# Designing a minibinder against a Bacillaceae immunity protein

A surface that mixes exposed hydrophobic side chains with charged ones poses a chemical problem: a binder must cover the nonpolar groups while leaving the charged groups either in water or suitably paired. The site considered here, on an immunity protein 30 domain-containing protein from Bacillaceae, is of this kind.

Target sequence: MHKLFETEINKMESLDIKTFAENAMVAAPASFKEDEDLINYTRKVFVVAEELLENNKIDGNLKDIILTGVLLSDIAYNEDEKYRSIHPFLVRPLLNDVKNDLVPNVYEAILKIVERHEGVNTPIAQLHPQAGSLEHLVAIANVIVRSKNIQINV

The starting design, a helical minibinder of 64 residues: MKKEEIEKEEYEALMQVSEVTIQLRKAQRNGDPPEVIEELERKKAKLFERIDSLKAVLYPLSYR

Folding the sequences together gives this model.
Amino acid sequence: MHKLFETEINKMESLDIKTFAENAMVAAPASFKEDEDLINYTRKVFVVAEELLENNKIDGNLKDIILTGVLLSDIAYNEDEKYRSIHPFLVRPLLNDVKNDLVPNVYEAILKIVERHEGVNTPIAQLHPQAGSLEHLVAIANVIVRSKNIQINV
Amino acid sequence: MKKEEIEKEEYEALMQVSEVTIQLRKAQRNGDPPEVIEELERKKAKLFERIDSLKAVLYPLSYR
Repeated sequence: MHKLFETEINKMESLDIKTFAENAMVAAPASFKEDEDLINYTRKVFVVAEELLENNKIDGNLKDIILTGVLLSDIAYNEDEKYRSIHPFLVRPLLNDVKNDLVPNVYEAILKIVERHEGVNTPIAQLHPQAGSLEHLVAIANVIVRSKNIQINV
Repeated sequence: MKKEEIEKEEYEALMQVSEVTIQLRKAQRNGDPPEVIEELERKKAKLFERIDSLKAVLYPLSYR
């Protein structure tokens, strides 16, 4: 396999976010890289999120932040099968060695998207995304794909 | 204790569980001694007990 999510990452405009996303995919666990269904699920979420962002006229660095968060959201999904509800929070320690590729506030923005991408299923109720927030847009994209995830061609 | 302080402690415990979980996966992959594995597993279990205790204070009707 060549680079994971190469098509998606090549759509990013910011060079530093693009480089970070490439390095983060190298750091992604084997348990994710071997799960073709989960990889295809992530591609479907990317397509839906991209459309939602376009409809809300979100572009530039903010678009790249949100879409990188989408690509990283489930990389730790298979790391603790007993406690799957914590998988969004496992991403931060997995990326500790690549976080310095970005200025801290951009890195934190991406991780906040990841950590809240499960919406109302996020294990800390006060981190549930507010209506109209960018985290809510990503959570909505996940809900859409879970409802219809076979019909989205990637 | 204030609700906001309990919620902050819940988040911090979740961050600690997450770090311990990754440390445990790394230790297993590296073939670390069973004593190291068992200590990390014990720490993880204790952190989940703390999370459950904090949730019980925050959401008493849901825990009954």

The binder's first helix lays Leu14, Met15, Ser18, Thr21 and Ile22 across a nonpolar patch formed by target Ile86, Phe89, Leu90, Pro93 and Leu94. Binder Glu10 and Tyr11 meet target Ile124 and Leu127, while Lys44 and Phe48 of the second helix rest on target Tyr83. All structures and binding outcomes below are computational estimates, and none has been measured. Each mutant is made from the best design so far and compared with it.

1. F48M is predicted to be harmless, leaving binding about the same. Binder Phe48 lies against target Tyr83 and Ile86, whereas methionine reaches only Tyr83. A flexible nonpolar chain can apparently stand in for the ring, but it brings no advantage, and the starting design is kept.

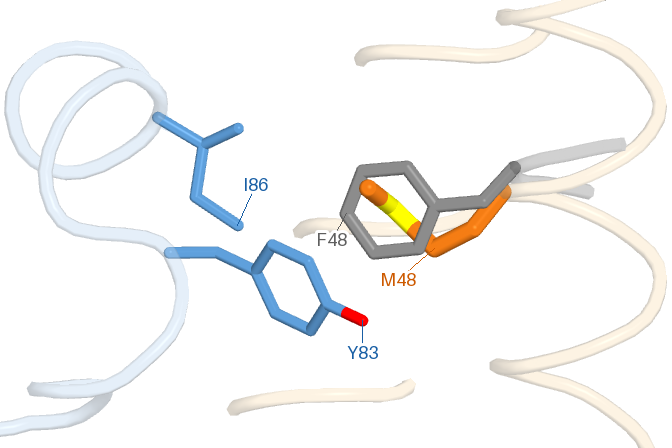
F48M beside target Tyr83 and Ile86, with the old side chain gray, the new one orange and target residues blue. Only one of the repeated predictions is pictured each time, with dashes for its possible hydrogen bonds; some don't hold up in repeat predictions, and the text doesn't count them.

2. With M15H/T21I/K44E, predicted affinity rises. Met15 touches only target Phe89; histidine keeps that contact, reaches Arg92 and hydrogen bonds to Glu115. Ile21 stays on target Leu90 and exchanges Asp80 for Tyr83, a more natural partner for a hydrocarbon. The charge reversal at position 44 replaces a salt bridge to target Asp80 with one to Lys82 and adds a hydrogen bond to Tyr83. Elsewhere, binder Tyr11 gains contacts with target Phe89 and Glu115, while binder Ser18, Arg25 and Lys55 lose polar interactions. The benefit cannot be assigned to one mutation, and all three are carried forward.

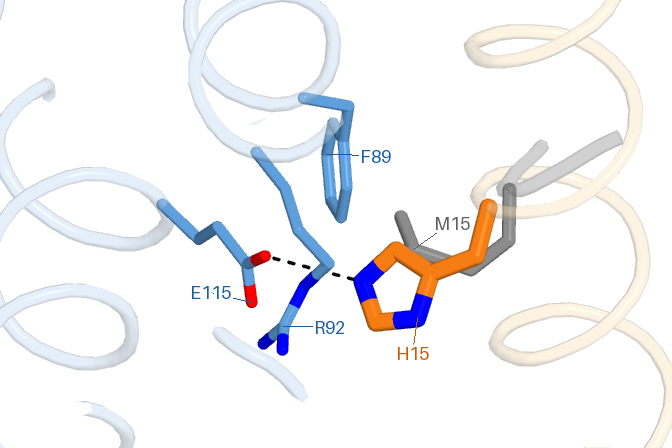
M15H with target Phe89, Arg92 and Glu115.

3. F48I/K55L/Y59F is predicted to be very harmful and is discarded. Beforehand, Phe48 covers target Tyr83 and Ile86, Lys55 grazes Pro123, and Tyr59, in a binder loop, rests on Ala125. The mutant cannot be placed reliably on the target, so its contacts are unknown. Since methionine is tolerated at position 48, loss of the ring alone seems an insufficient explanation.

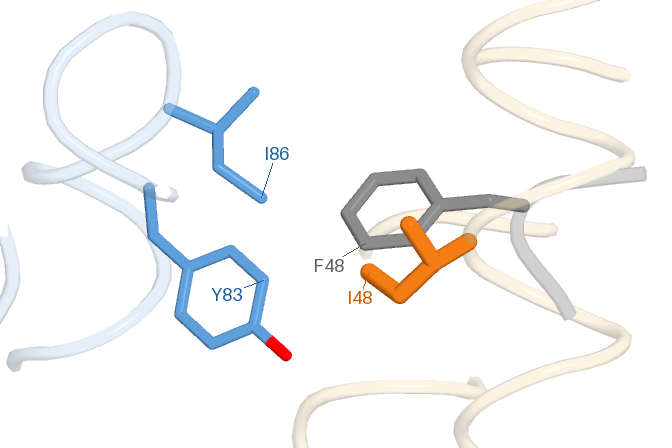
F48I with target Tyr83 and Ile86.

4. Predicted binding is far weaker for S18I/I21S/R29H, which is also set aside. Ser18 sits against target Phe89, Leu90 and Pro93, Ile21 covers Tyr83 and Leu90, and Arg29 only brushes Glu79. No dependable complex emerges after mutation. Isoleucine may be too bulky for position 18, while serine at 21 would withdraw nonpolar surface from the patch.

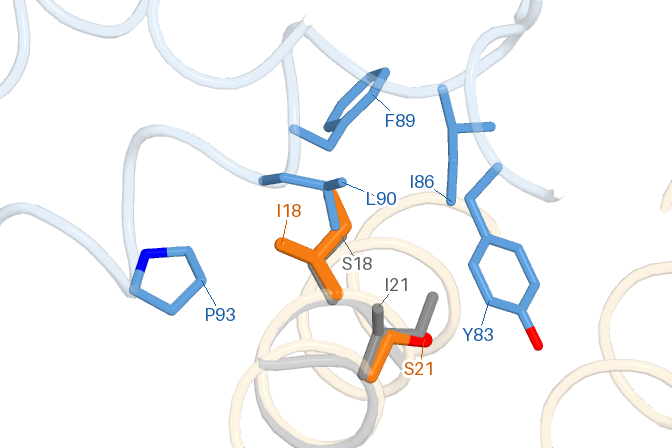
S18I and I21S, overlaid on the earlier pose, with target Tyr83, Phe89, Leu90 and Pro93.

5. R25L increases predicted affinity and joins the best design so far. Arg25, on the first helix, forms a salt bridge with target Asp80 and a hydrogen bond to the backbone of Glu79. Leucine makes no persistent target contact, and binder Phe48 also loses its contact with target Tyr83. The contacts therefore do not explain the gain, although this single mutation shows that the arginine's polar interactions are dispensable in the model.

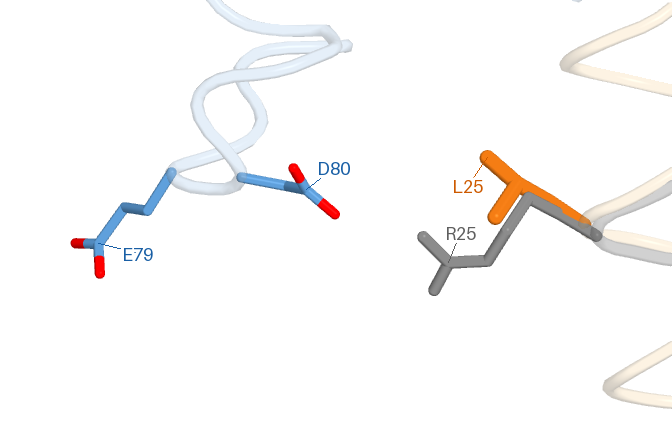
R25L with target Glu79 and Asp80.

6. Y11R/I21T/E44L makes predicted affinity fall steeply and is not kept. Tyr11 had covered target Ile124 and Leu127, Ile21 had covered Tyr83 and Leu90, and Glu44 had paired with Lys82 and Tyr83. The new binding arrangement is uncertain. A plausible cause is mismatched polarity, with a charge placed beside nonpolar groups and a hydrocarbon beside polar ones.

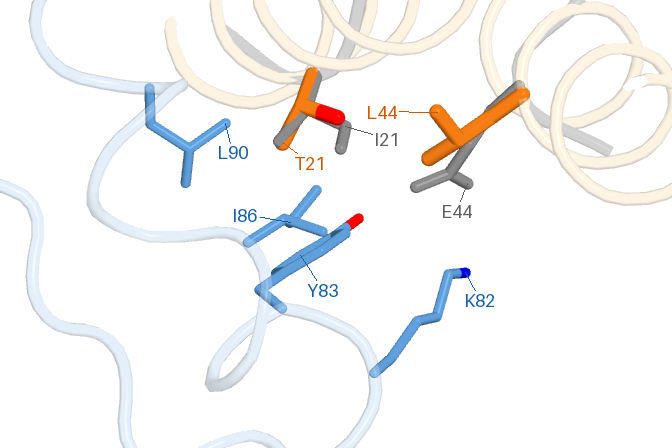
I21T and E44L, superimposed on the earlier pose, with target Lys82, Tyr83, Ile86 and Leu90.

7. For S18D/E19N/I22L, predicted binding is much weaker, and the mutant is dropped. The original residues line the central patch: Ser18 on target Phe89 and Leu90, Glu19 on Pro93, and Ile22 on Pro93 and Leu94. Burying an aspartate at position 18 would strip water from its charge, a likely penalty, but there is no trustworthy model of the complex to confirm it.

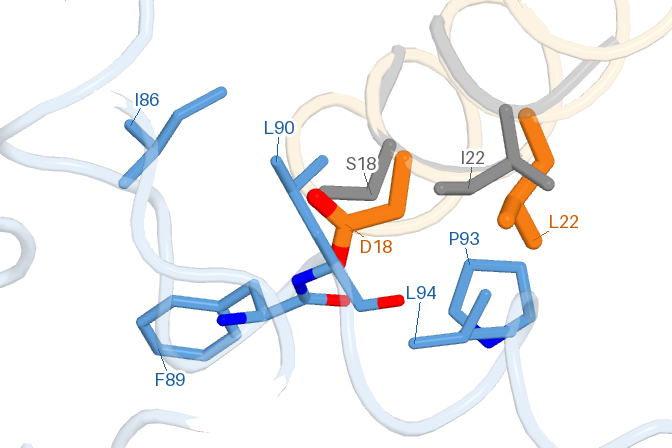
S18D and I22L, placed in the earlier pose, with target Phe89, Leu90, Pro93 and Leu94.

8. E10S/L14M/L24M brings a large decrease in predicted affinity and is rejected. Glu10 lies along target Ile124, Leu14 fits among Ile86, Phe89 and Ile124, and Leu24 hardly reaches Tyr83. The mutant has no well-defined position on the target. Shortening residue 10 while reshaping residue 14 may uncover target Ile124, which both had contacted.

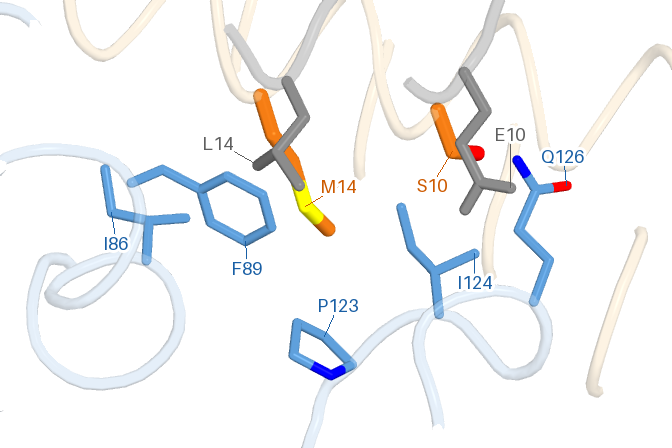
L14M and E10S with target Ile86, Phe89, Pro123, Ile124 and Gln126.

9. E44Y alone is predicted to be very harmful, so glutamate stays. Binder Glu44 forms a salt bridge with target Lys82 and both leans on and hydrogen bonds to Tyr83. With tyrosine, no convincing complex is found. Here the loss belongs to a single position, where the large, neutral ring probably cannot reproduce the fit of a slender charged chain.

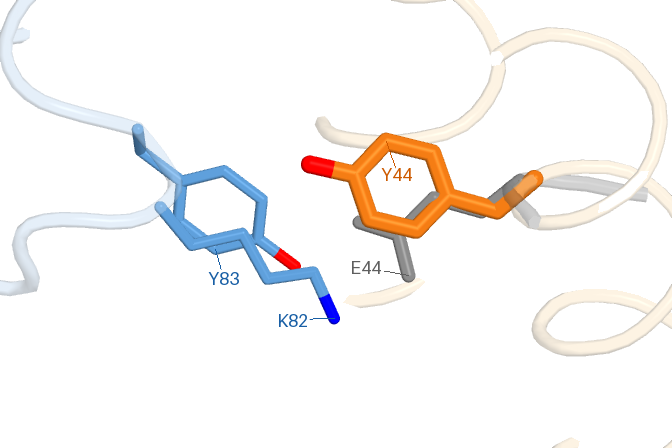
E44Y, overlaid on the earlier pose, with target Lys82 and Tyr83.

10. Predicted affinity decreases with Y11F/H15F/K55S, and none of the three is retained. Phe11 keeps target Leu127 but touches Gln126 in place of Ile124. Phe15 preserves the histidine's contacts with target Phe89 and Arg92 and also meets Glu115, to which it cannot hydrogen bond. Ser55 loses the lysine's hydrogen bond to the backbone of target Pro123. The result suggests that packing alone does not replace the polar groups removed.

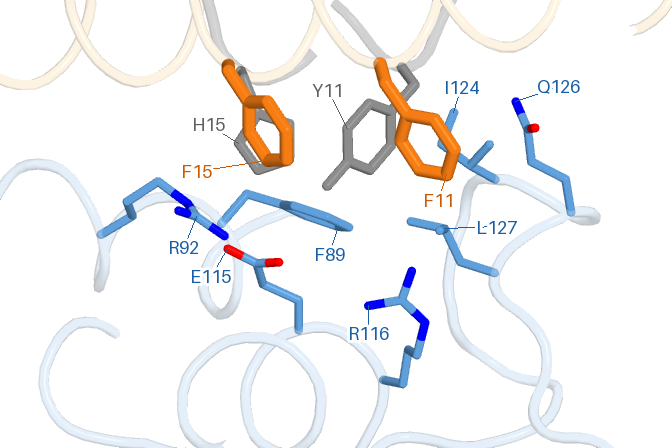
Y11F and H15F with target Phe89, Arg92, Glu115, Ile124, Gln126 and Leu127.

11. E10K/S18D/E44D gives far weaker predicted binding and is abandoned. The contacts at stake are Glu10 with target Ile124, Ser18 with Phe89 and Leu90, and Glu44 with Lys82 and Tyr83; their replacements cannot be modelled with confidence. Aspartate at 18 is again a suspect. At 44 it preserves the charge but is one methylene shorter, and may fail to reach its partners.

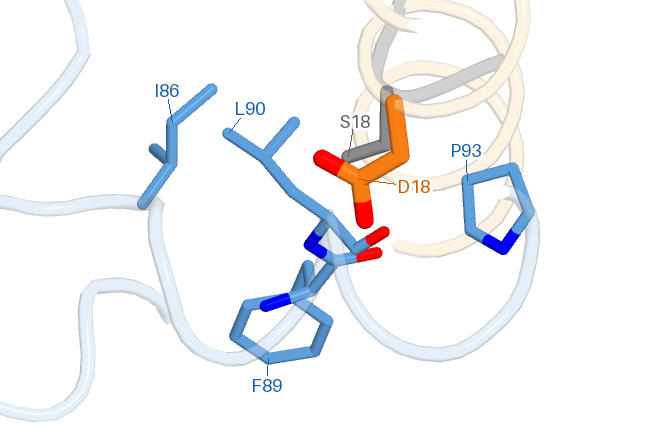
S18D, superimposed on the earlier pose, with target Ile86, Phe89, Leu90 and Pro93.

12. E10F/I21T/Y59D is predicted to be harmful, leaving the best design so far unchanged. Phe10 adds target Leu127 to the existing Ile124 contact, and Thr21 keeps the isoleucine's partners, Tyr83 and Leu90. Asp59, however, only skims target Pro123, whereas tyrosine rested on Ala125 and hydrogen bonded to Gln126. Binder Ser18 regains a hydrogen bond to the backbone of target Phe89, but binder Leu14 loses target Ile86 and Ile124. These losses may outweigh the gains.

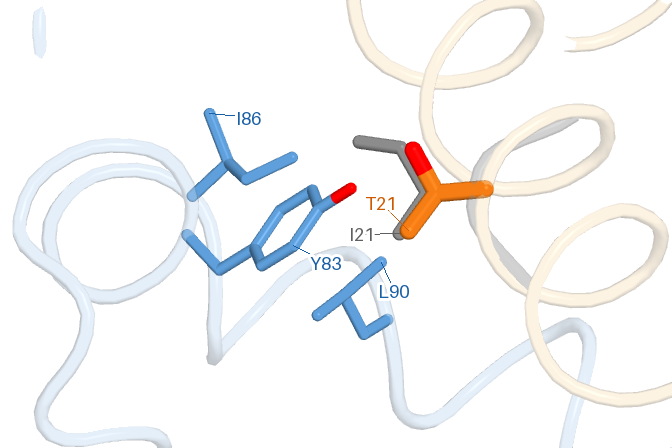
I21T with target Tyr83, Ile86 and Leu90.

13. With H15E/I22Y/Y59K, predicted affinity falls sharply, and the mutant is discarded. His15 had contacted target Phe89 and Arg92, Ile22 had covered Pro93 and Leu94, and Tyr59 had engaged Ala125 and Gln126. Without a reliable bound structure, the causes remain conjectural: glutamate at 15 could repel target Glu115, and tyrosine at 22 could crowd the target helix.

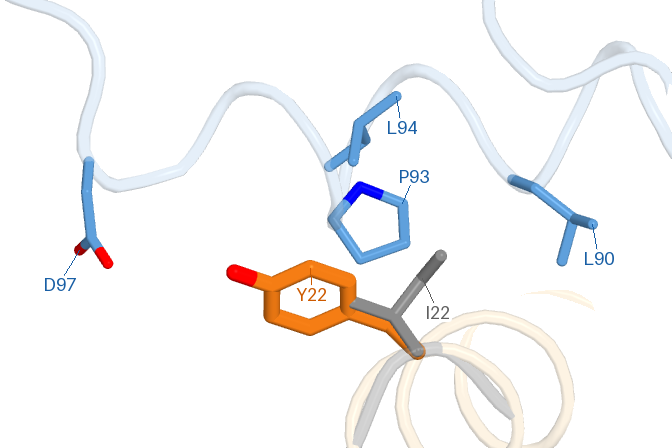
I22Y, placed in the earlier pose, with target Leu90, Pro93, Leu94 and Asp97.

14. Y11F/H15I/E44K weakens predicted binding and is not adopted. Phe11 adds target Phe89 to Ile124 and Leu127, while Ile15 loses Phe89 and keeps only Arg92. Lys44 still touches and hydrogen bonds to target Tyr83, but puts a positive charge near Lys82 where there had been a salt bridge. That repulsion may contribute to the loss, which occurs even though binder Phe48 recovers its contact with target Tyr83.

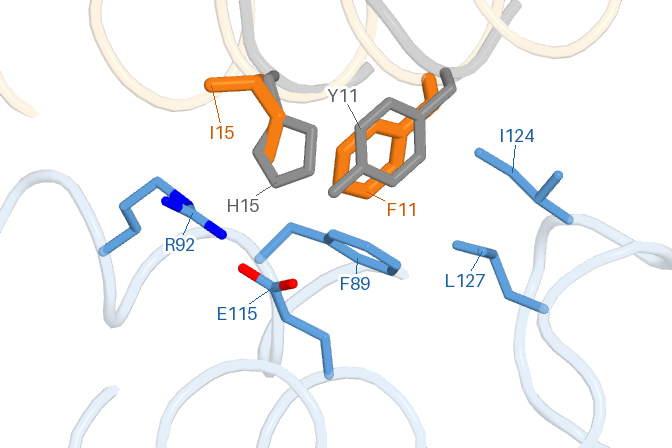
Y11F and H15I with target Phe89, Arg92, Glu115, Ile124 and Leu127.

15. E10F/I21T/E44L is predicted to be severely harmful and is set aside. It alters the binder's contacts with target Ile124, Leu90, Tyr83 and Lys82, and yields no credible complex. Mutant 12 shares E10F/I21T and still has a defined interface, which directs suspicion toward E44L. Leucine can offer neither the salt bridge to Lys82 nor the hydrogen bond to Tyr83.

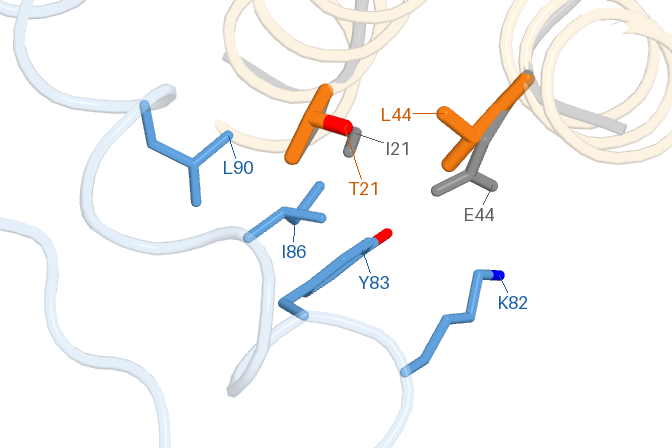
I21T and E44L, overlaid on the earlier pose, beside target Lys82, Tyr83, Ile86 and Leu90.

16. L14Y/S18A/S62E is predicted to be helpful, and all three mutations are kept. Tyr14 retains the leucine's contacts with target Ile86, Phe89 and Ile124 and extends to Pro123. Ala18 touches target Pro93 as well as the serine's partners, Phe89 and Leu90. Binder loop position 62 has no lasting target contact before or after. Binder Tyr11 now also rests on target Glu115, and binder Leu25 on target Asp80. Fuller coverage of the nonpolar patch is a reasonable explanation, though no mutation is tested alone.

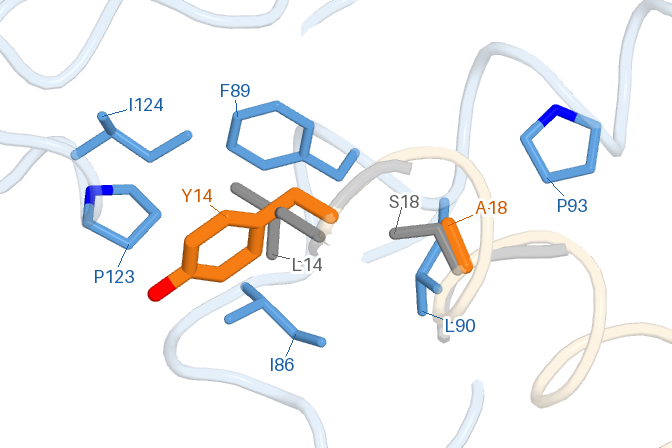
L14Y and S18A with target Ile86, Phe89, Leu90, Pro93, Pro123 and Ile124.

Mutant 16 is the best design overall. It carries L14Y/M15H/S18A/T21I/R25L/K44E/S62E, its interface is modelled with confidence, and its predicted binding is far stronger than that of the starting design.

Final sequence: MKKEEIEKEEYEAYHQVAEVIIQLLKAQRNGDPPEVIEELERKEAKLFERIDSLKAVLYPLEYR

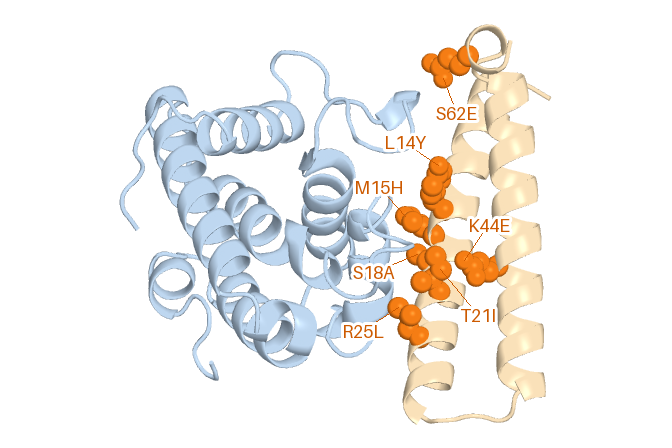
The final complex, with the target pale blue, the binder pale orange and side chains that differ from the start as orange spheres.

The predictions favor a first helix whose side chains match the target's nonpolar patch in size. This means a large residue such as Tyr14 among target Ile86, Phe89, Pro123 and Ile124, a small, uncharged one such as Ala18 against Phe89, Leu90 and Pro93, and the branched hydrocarbons Ile21 and Ile22 over the stretch from Tyr83 to Leu94. At the rim, they favor rings that also hydrogen bond: binder Tyr11 to target Glu115, His15 to Arg92 and Glu115, and Tyr59 to Gln126. Binder Glu10 and Lys55 add hydrogen bonds to target Gln126 and the Pro123 backbone, respectively. Most of these preferences are inferred from mutations made together.

Single mutations support leucine over arginine at binder position 25, either phenylalanine or methionine at 48, and glutamate over tyrosine at 44. Glu44 keeps its hydrogen bond to target Tyr83 in the final model, although the Lys82 salt bridge is no longer seen. The predictions argue against bulk or charge at 18, a hydrophobic or shortened side chain at 44, and stripping the rim of its hydrogen-bonding groups.